Designing a minibinder against a Bacillales post-transcriptional regulator

The target is a post-transcriptional regulator from Bacillales.

Target sequence, which may be one domain of the protein: MSEKELMRCIEDLCNIKAEEFRMYGYENVTGEQIWACVSENYRRGWPRLNRLVNDIMSLKANRFMNWLMLSVYKD

Starting binder sequence: NEDEGLTEEEREERFLRGLKELMPPKEKALAEAREIRDDLRRRGKSEEAIEQAVELARRILEVFDELILRLAAENA

Structure prediction before any mutation:
Amino acid sequence: MSEKELMRCIEDLCNIKAEEFRMYGYENVTGEQIWACVSENYRRGWPRLNRLVNDIMSLKANRFMNWLMLSVYKD
Amino acid sequence: NEDEGLTEEEREERFLRGLKELMPPKEKALAEAREIRDDLRRRGKSEEAIEQAVELARRILEVFDELILRLAAENA
């Protein structure tokens, strides 16, 4: 199994999560933003697949929006 | 790395543990897609908007099916 195939699955999960947020009315959410938010915690090391999947799929909209607002400030 | 030193029983246990850990996030994601669909219906939104929520659930099933196949391949 290749690392490239894993990254494609991660991209797909993030795009699914972004679509979910857009359906809740959070405009302009992209899968790239979802990944940036979730992966911020991975600077200490990559999690196992199961944890990675859970982190993406359990991300709450209020946590993501708070991160997004703060990321503009941290620039 | 390699599975050398693992019995077939140990590889199966590793697969089943991984599968058990994937099920809660899958179930939660499907429940959220269903709630989006139900909420759109309650608010009288277009059939196209409701179908997008149904399609989201289908995409979730497809991606998790692929993740499960990966997990199985890693533990074969």

Every structure and outcome here comes from prediction, and none has been measured.

Trial 1. The starting binder is the first working design. Its Glu21 hydrogen-bonds to target Asn50, and its Leu67 lies against target Cys9, Leu13, Leu49 and Val53. What does p.Glu21Phe/p.Leu67Ala do?

Result: The variant ranks far worse and cannot be placed reliably on the target. Losing either the hydrogen bond or leucine's nonpolar bulk could be responsible.

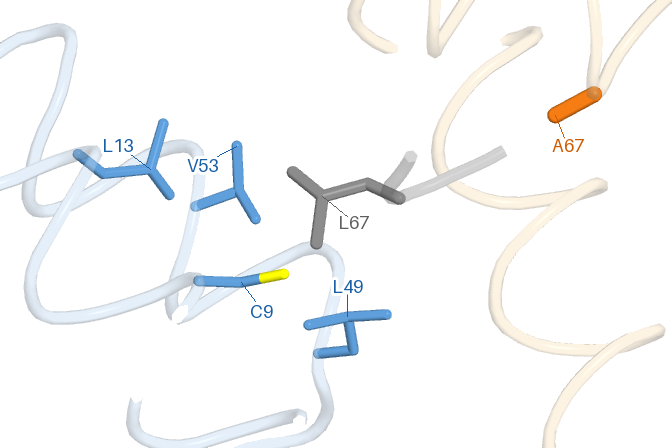
Binder p.Leu67Ala is overlaid on the earlier pose, with the old side chain gray, the new one orange, and target Cys9, Leu13, Leu49 and Val53 blue. The close-ups each come from a single predicted structure, whose polar contacts are dashed; the discussion ignores those that don't recur across predictions.

Trial 2. Arg70, in the binder's second helix, touches target Met1 and forms a salt bridge with Glu5, close to the like charge of Arg8. How does p.Arg70Glu fare?

Result: It is a poorer predicted binder, with an uncertain position on the target. A negative charge beside target Glu5 probably brings repulsion.

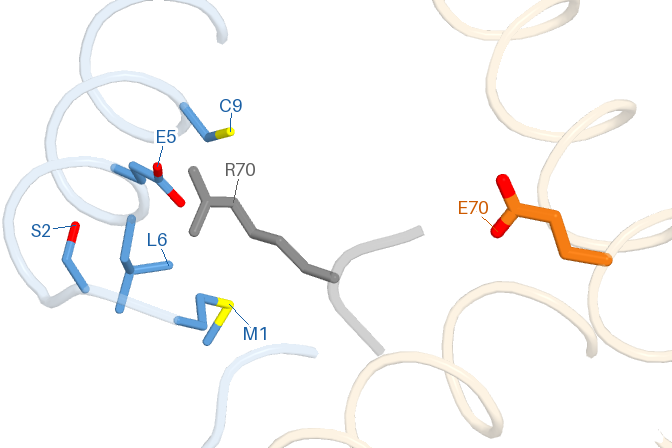
Binder p.Arg70Glu is overlaid on the earlier pose near target Met1, Glu5 and Leu6.

Trial 3. Glu66, in the binder's second helix, only grazes target Cys9. What follows from p.Glu66Arg?

Result: Predicted affinity is much higher, and this becomes the working design. Arg66 rests against target Cys9 and forms a salt bridge with Asp12, while binder Arg70 switches its bridge from target Glu5 to Glu3. A positive side chain probably suits this acidic stretch better than a negative one.

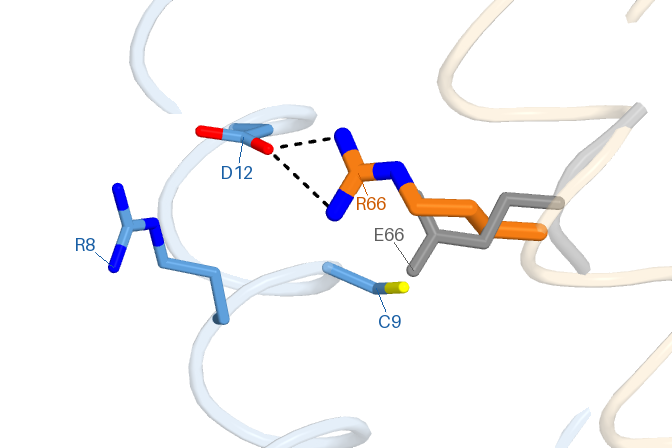
Binder p.Glu66Arg is shown with target Arg8, Cys9 and Asp12.

Trial 4. Ala53, in the binder's second helix, is just within reach of target Met23. What happens with the larger side chain of p.Ala53Leu?

Result: The variant comes out far behind in the prediction, with no dependable binding arrangement. There may be too little room for leucine beside target Met23.

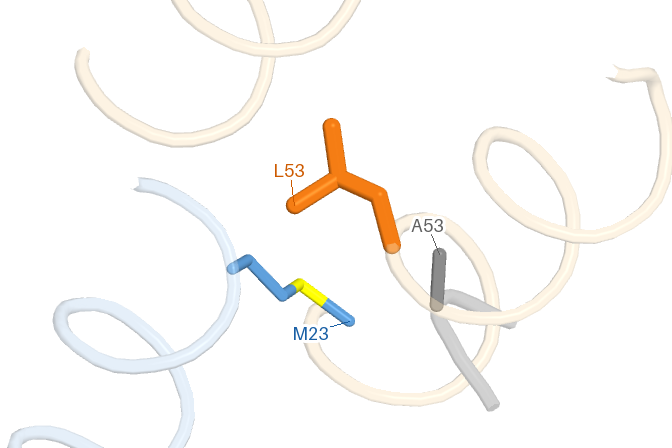
Binder p.Ala53Leu is shown with target Met23.

Trial 5. Leu22, in the binder's first helix, contacts target Asn50 and Val53, while Leu56 in the second meets target Ile16 and Glu19. How does p.Leu22Glu/p.Leu56Ile compare?

Result: It ranks far worse, and its placement is unreliable. A charge against nonpolar target Val53 could be costly, as could isoleucine's different branching, but the two effects cannot be separated.

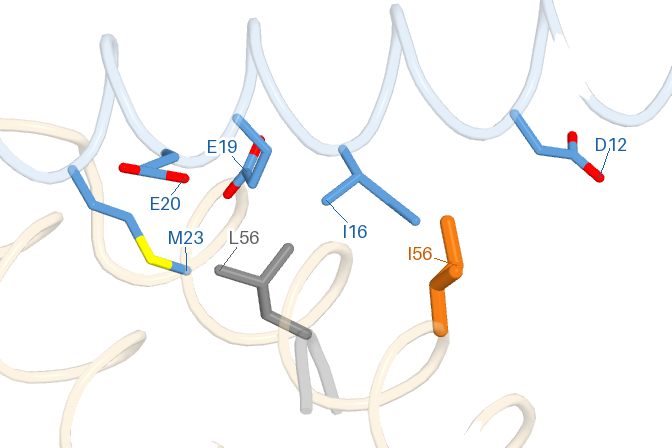
Binder p.Leu56Ile is overlaid on the earlier pose near target Ile16, Glu19 and Glu20.

Trial 6. Pro25, in the binder's first helix, touches target Met57. What is the effect of p.Pro25Thr?

Result: The substitution is predicted to stabilize the complex and joins the working design. Thr25 keeps the contact with target Met57, reaches Val53 and Asn54, and hydrogen-bonds to Asn54. This added polar and nonpolar contact may explain the gain, although binder Phe64 leaves target Leu13 and binder Arg70 loses its bridge to target Glu3.

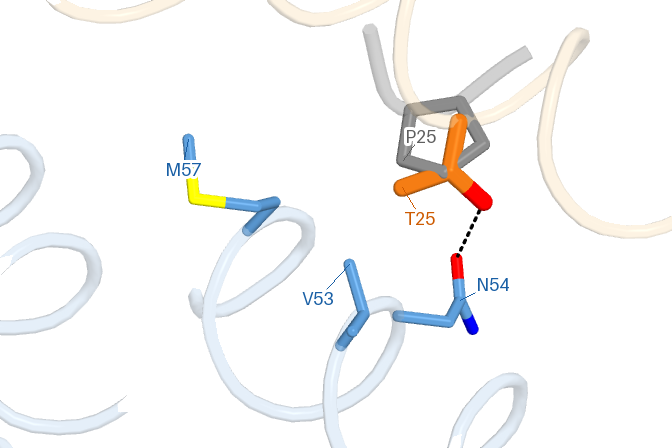
Binder p.Pro25Thr is shown with target Val53, Asn54 and Met57.

Trial 7. In the binder's second helix, Val63 sits against target Cys9 and Leu13, and Arg66 touches Cys9 and pairs with Asp12. What does p.Val63Phe/p.Arg66His do?

Result: This is a much poorer predicted binder, with no trustworthy pose. Phenylalanine may crowd the site, and the shorter, mostly neutral histidine is unlikely to keep the salt bridge. Either could account for the drop.

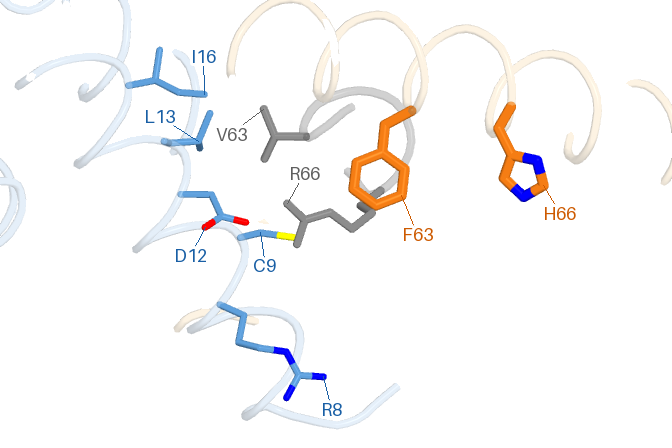
Binder p.Val63Phe/p.Arg66His is overlaid on the earlier pose near target Cys9, Asp12 and Leu13.

Trial 8. Binder Glu21 hydrogen-bonds to target Asn50, and binder Val63 contacts target Cys9 and Leu13. What happens when p.Glu21Asp/p.Val63Ala shortens both?

Result: Predicted affinity is much lower. Asp21 touches target Asn50 without the hydrogen bond, and Ala63 only brushes target Leu13 and Ile16. Contacts also shift elsewhere, but the likely cause is lost reach at one or both positions.

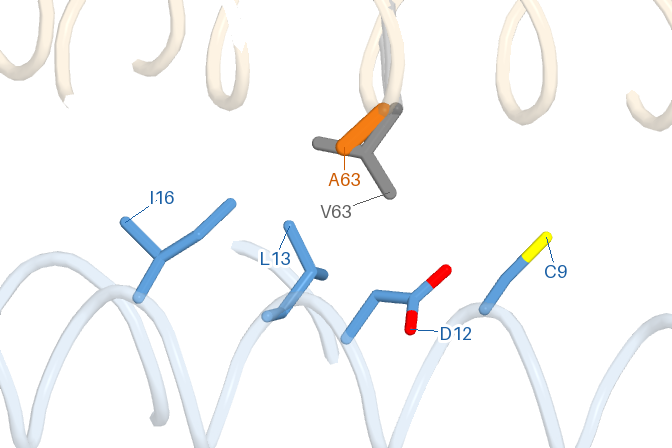
Binder p.Val63Ala is shown with target Cys9, Leu13 and Ile16.

Trial 9. Glu32, in the binder's first helix, forms a salt bridge with target Lys17 and lies near the like charge of Glu20. Binder Arg70 touches target Met1, Leu6 and Leu49 and hydrogen-bonds to the Ser2 backbone. How does p.Glu32Arg/p.Arg70Ile fare?

Result: It comes out ahead in the prediction, and both substitutions enter the working design. Arg32 pairs with target Glu20 and hydrogen-bonds to the Met57 backbone, though it is close to positive Lys17. Ile70 lies against target Glu5 and Leu6, and binder Glu21 gains a salt bridge to target Arg48. The new charge pairing, the nonpolar side chain at 70, or both may be responsible.

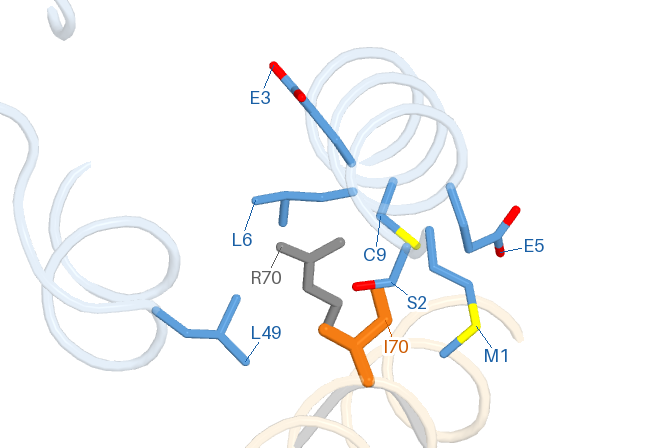
Binder p.Arg70Ile is shown with target Met1, Ser2, Glu5, Leu6 and Leu49.

Trial 10. Gly18, in the binder's first helix, hydrogen-bonds through its backbone to target Asn50. What comes of p.Gly18Ala?

Result: The ranking hardly moves, so the working design keeps glycine. Ala18 makes the same backbone bond, which probably explains why a methyl group matters little.

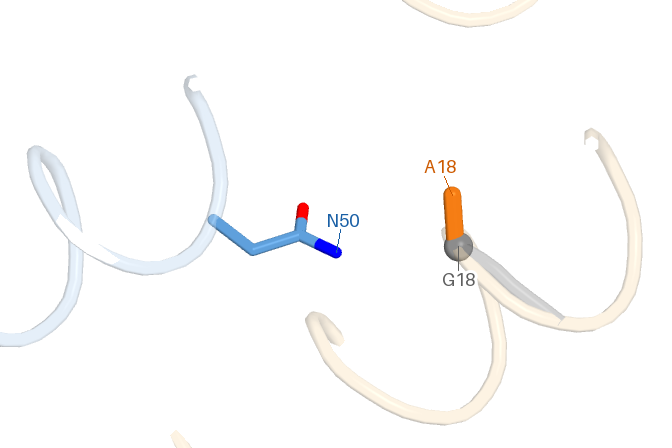
Binder p.Gly18Ala is shown with target Asn50.

Trial 11. Glu74, near the end of the binder's second helix, has only marginal contact with target Leu49. What does p.Glu74Trp do?

Result: Predicted affinity is about the same, and the substitution is not kept. Trp74 hydrogen-bonds to target Ser2 and rests on Leu6 and Leu49. Meanwhile, binder Gly18 and Glu21 lose their hydrogen bonds to target Asn50, so gains and losses may cancel.

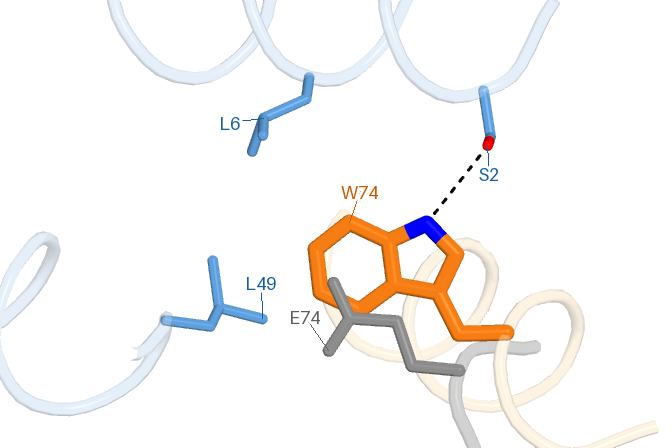
Binder p.Glu74Trp is shown with target Ser2, Leu6 and Leu49.

Trial 12. In the binder's second helix, Ala53 touches target Met23 and Arg59 touches target Ile16. How does p.Ala53Ser/p.Arg59Leu compare?

Result: It ranks level with the working design, which stays. Both new residues keep those contacts, while binder Glu21 loses its bridge to target Arg48. Serine may be small enough to fit at 53 where leucine was not.

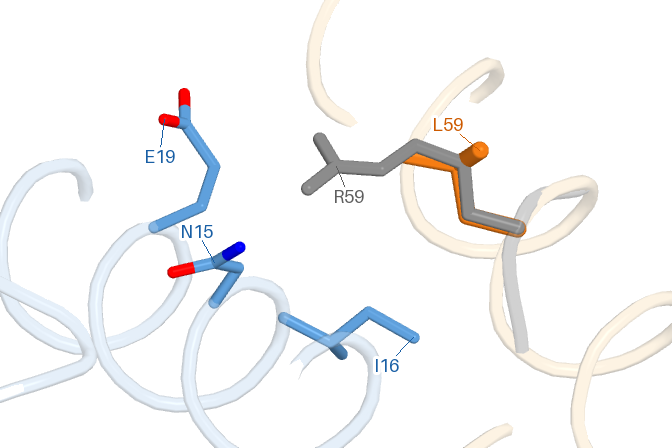
Binder p.Arg59Leu is shown with target Asn15, Ile16 and Glu19.

Trial 13. Asp3, in the loop at the binder's amino terminus, makes no lasting contact with the target. What is the effect of p.Asp3Phe?

Result: The prediction is essentially unchanged, and aspartate stays. Phe3 finds no stable partner either, presumably because it lies away from the interface.

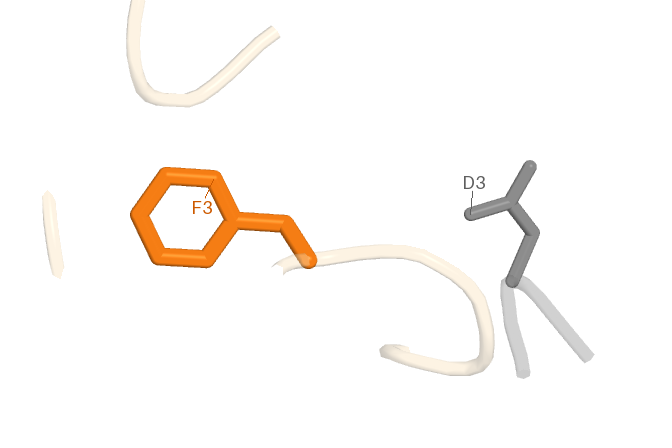
Binder p.Asp3Phe is shown with the old binder overlaid on the new pose and no target residue near enough to draw.

Trial 14. Binder Leu67 lies against target Cys9, Leu13 and Val53. What happens with p.Leu67Val?

Result: The variant is a comparable predicted binder and is not adopted. Val67 contacts target Leu49 and Val53, and binder Ile70 now reaches target Cys9 and Leu49, perhaps compensating for its smaller neighbour.

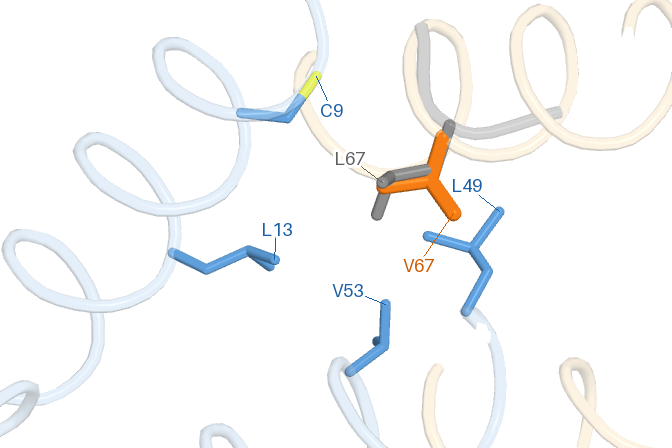
Binder p.Leu67Val is shown with target Cys9, Leu13, Leu49 and Val53.

Trial 15. Binder Arg59 rests against target Ile16. How does p.Arg59Lys fare?

Result: It comes out about even in the prediction, so arginine remains. Lys59 still touches target Ile16 and adds a salt bridge to Glu19. That bridge brings no evident gain, possibly because water competes for exposed charges.

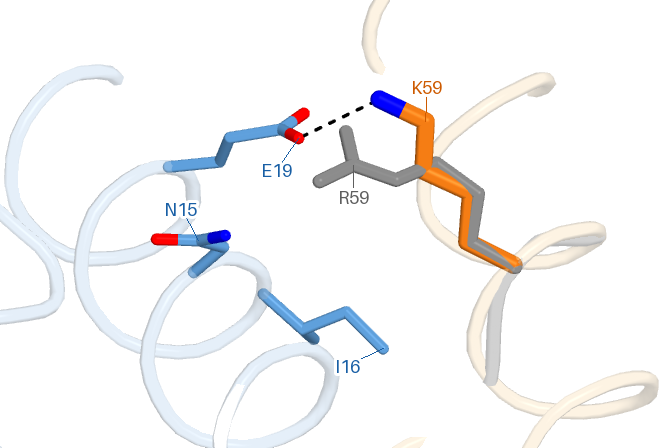
Binder p.Arg59Lys is shown with target Asn15, Ile16 and Glu19.

Trial 16. Glu2, in the binder's amino-terminal loop, has no consistent partner on the target. What does p.Glu2Gln do?

Result: It ranks about the same and is not carried forward. Gln2 also forms no lasting contact, so the charge here probably matters little.

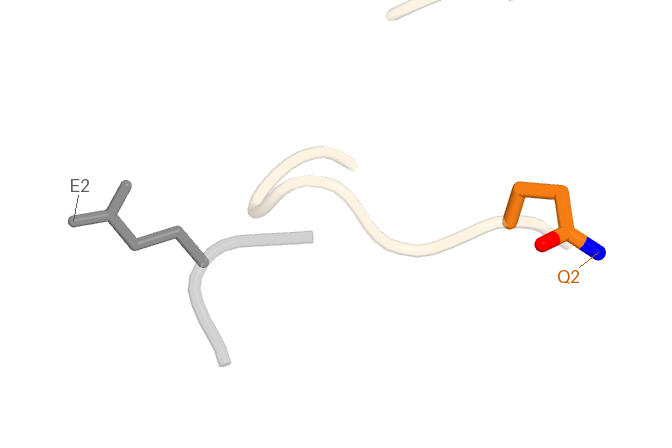
Binder p.Glu2Gln is shown with the old binder overlaid on the new pose and no target residue within drawing range.

Trial 17. Ile36, in the binder's first helix, contacts target Met23 and Tyr24, and binder Arg59 contacts target Ile16. What follows from p.Ile36Gln/p.Arg59Phe?

Result: Predicted affinity is little changed, and the working design stays. Gln36 keeps target Tyr24 but loses Met23, while Phe59 lies against target Asp12 and Ile16. Other contacts shift both ways, so the substitutions may offset each other or may each be neutral.

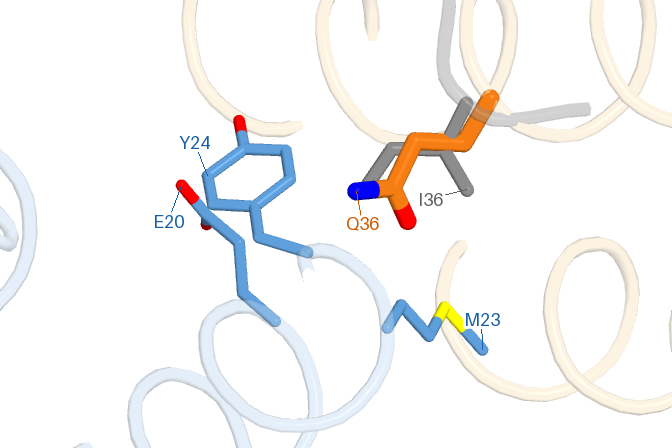
Binder p.Ile36Gln is shown with target Glu20, Met23 and Tyr24.

The best design overall comes from trial 9. It carries p.Pro25Thr/p.Glu32Arg/p.Glu66Arg/p.Arg70Ile, ranks far better than the start, and has a confidently predicted interface.

Final binder sequence: NEDEGLTEEEREERFLRGLKELMPTKEKALARAREIRDDLRRRGKSEEAIEQAVELARRILEVFDRLILILAAENA

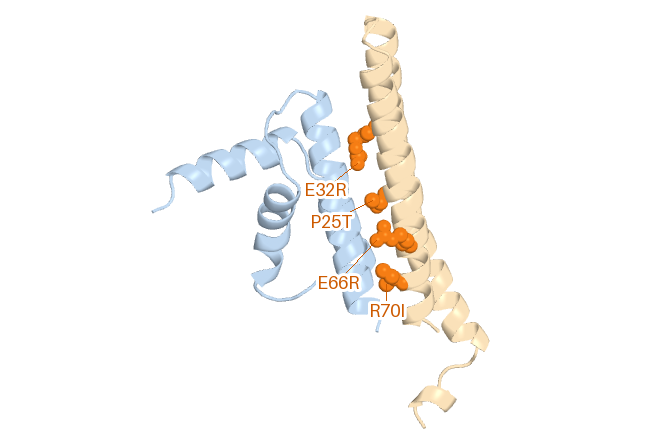
The whole final complex is shown with the target pale blue, the binder pale orange, and the side chains that differ from the start as orange spheres.

The predictions favor a binder with a nonpolar core flanked by matched polar groups. Binder Leu22, Leu56, Ile60, Val63, Phe64 and Leu67 cover the surface formed by target Cys9, Leu13, Ile16, Val53 and Met57, though positions 60 and 64 are untested. The clearest gains come from arginine at binder position 66, which in the final model pairs with target Glu5 and Asp12, and from threonine at 25, which hydrogen-bonds to target Asn54. Arginine at 32, facing target Glu20, and isoleucine at 70, against target Leu6, are favored as a pair. Glutamate at 21 reaches both target Arg48 and Asn50.

The predictions disfavor a bulky leucine at binder position 53 and a negative charge at 70. Paired substitutions also suggest caution about charging position 22, altering the branching at 56, resizing Val63, or replacing Glu21 or Arg66, without isolating any one cause. Position 67 accepts valine, but alanine there is part of a strongly disfavored pair. Position 59 tolerates varied side chains that keep contact with target Ile16, and the substitutions tried at 2, 3, 18 and 74 offer no predicted advantage.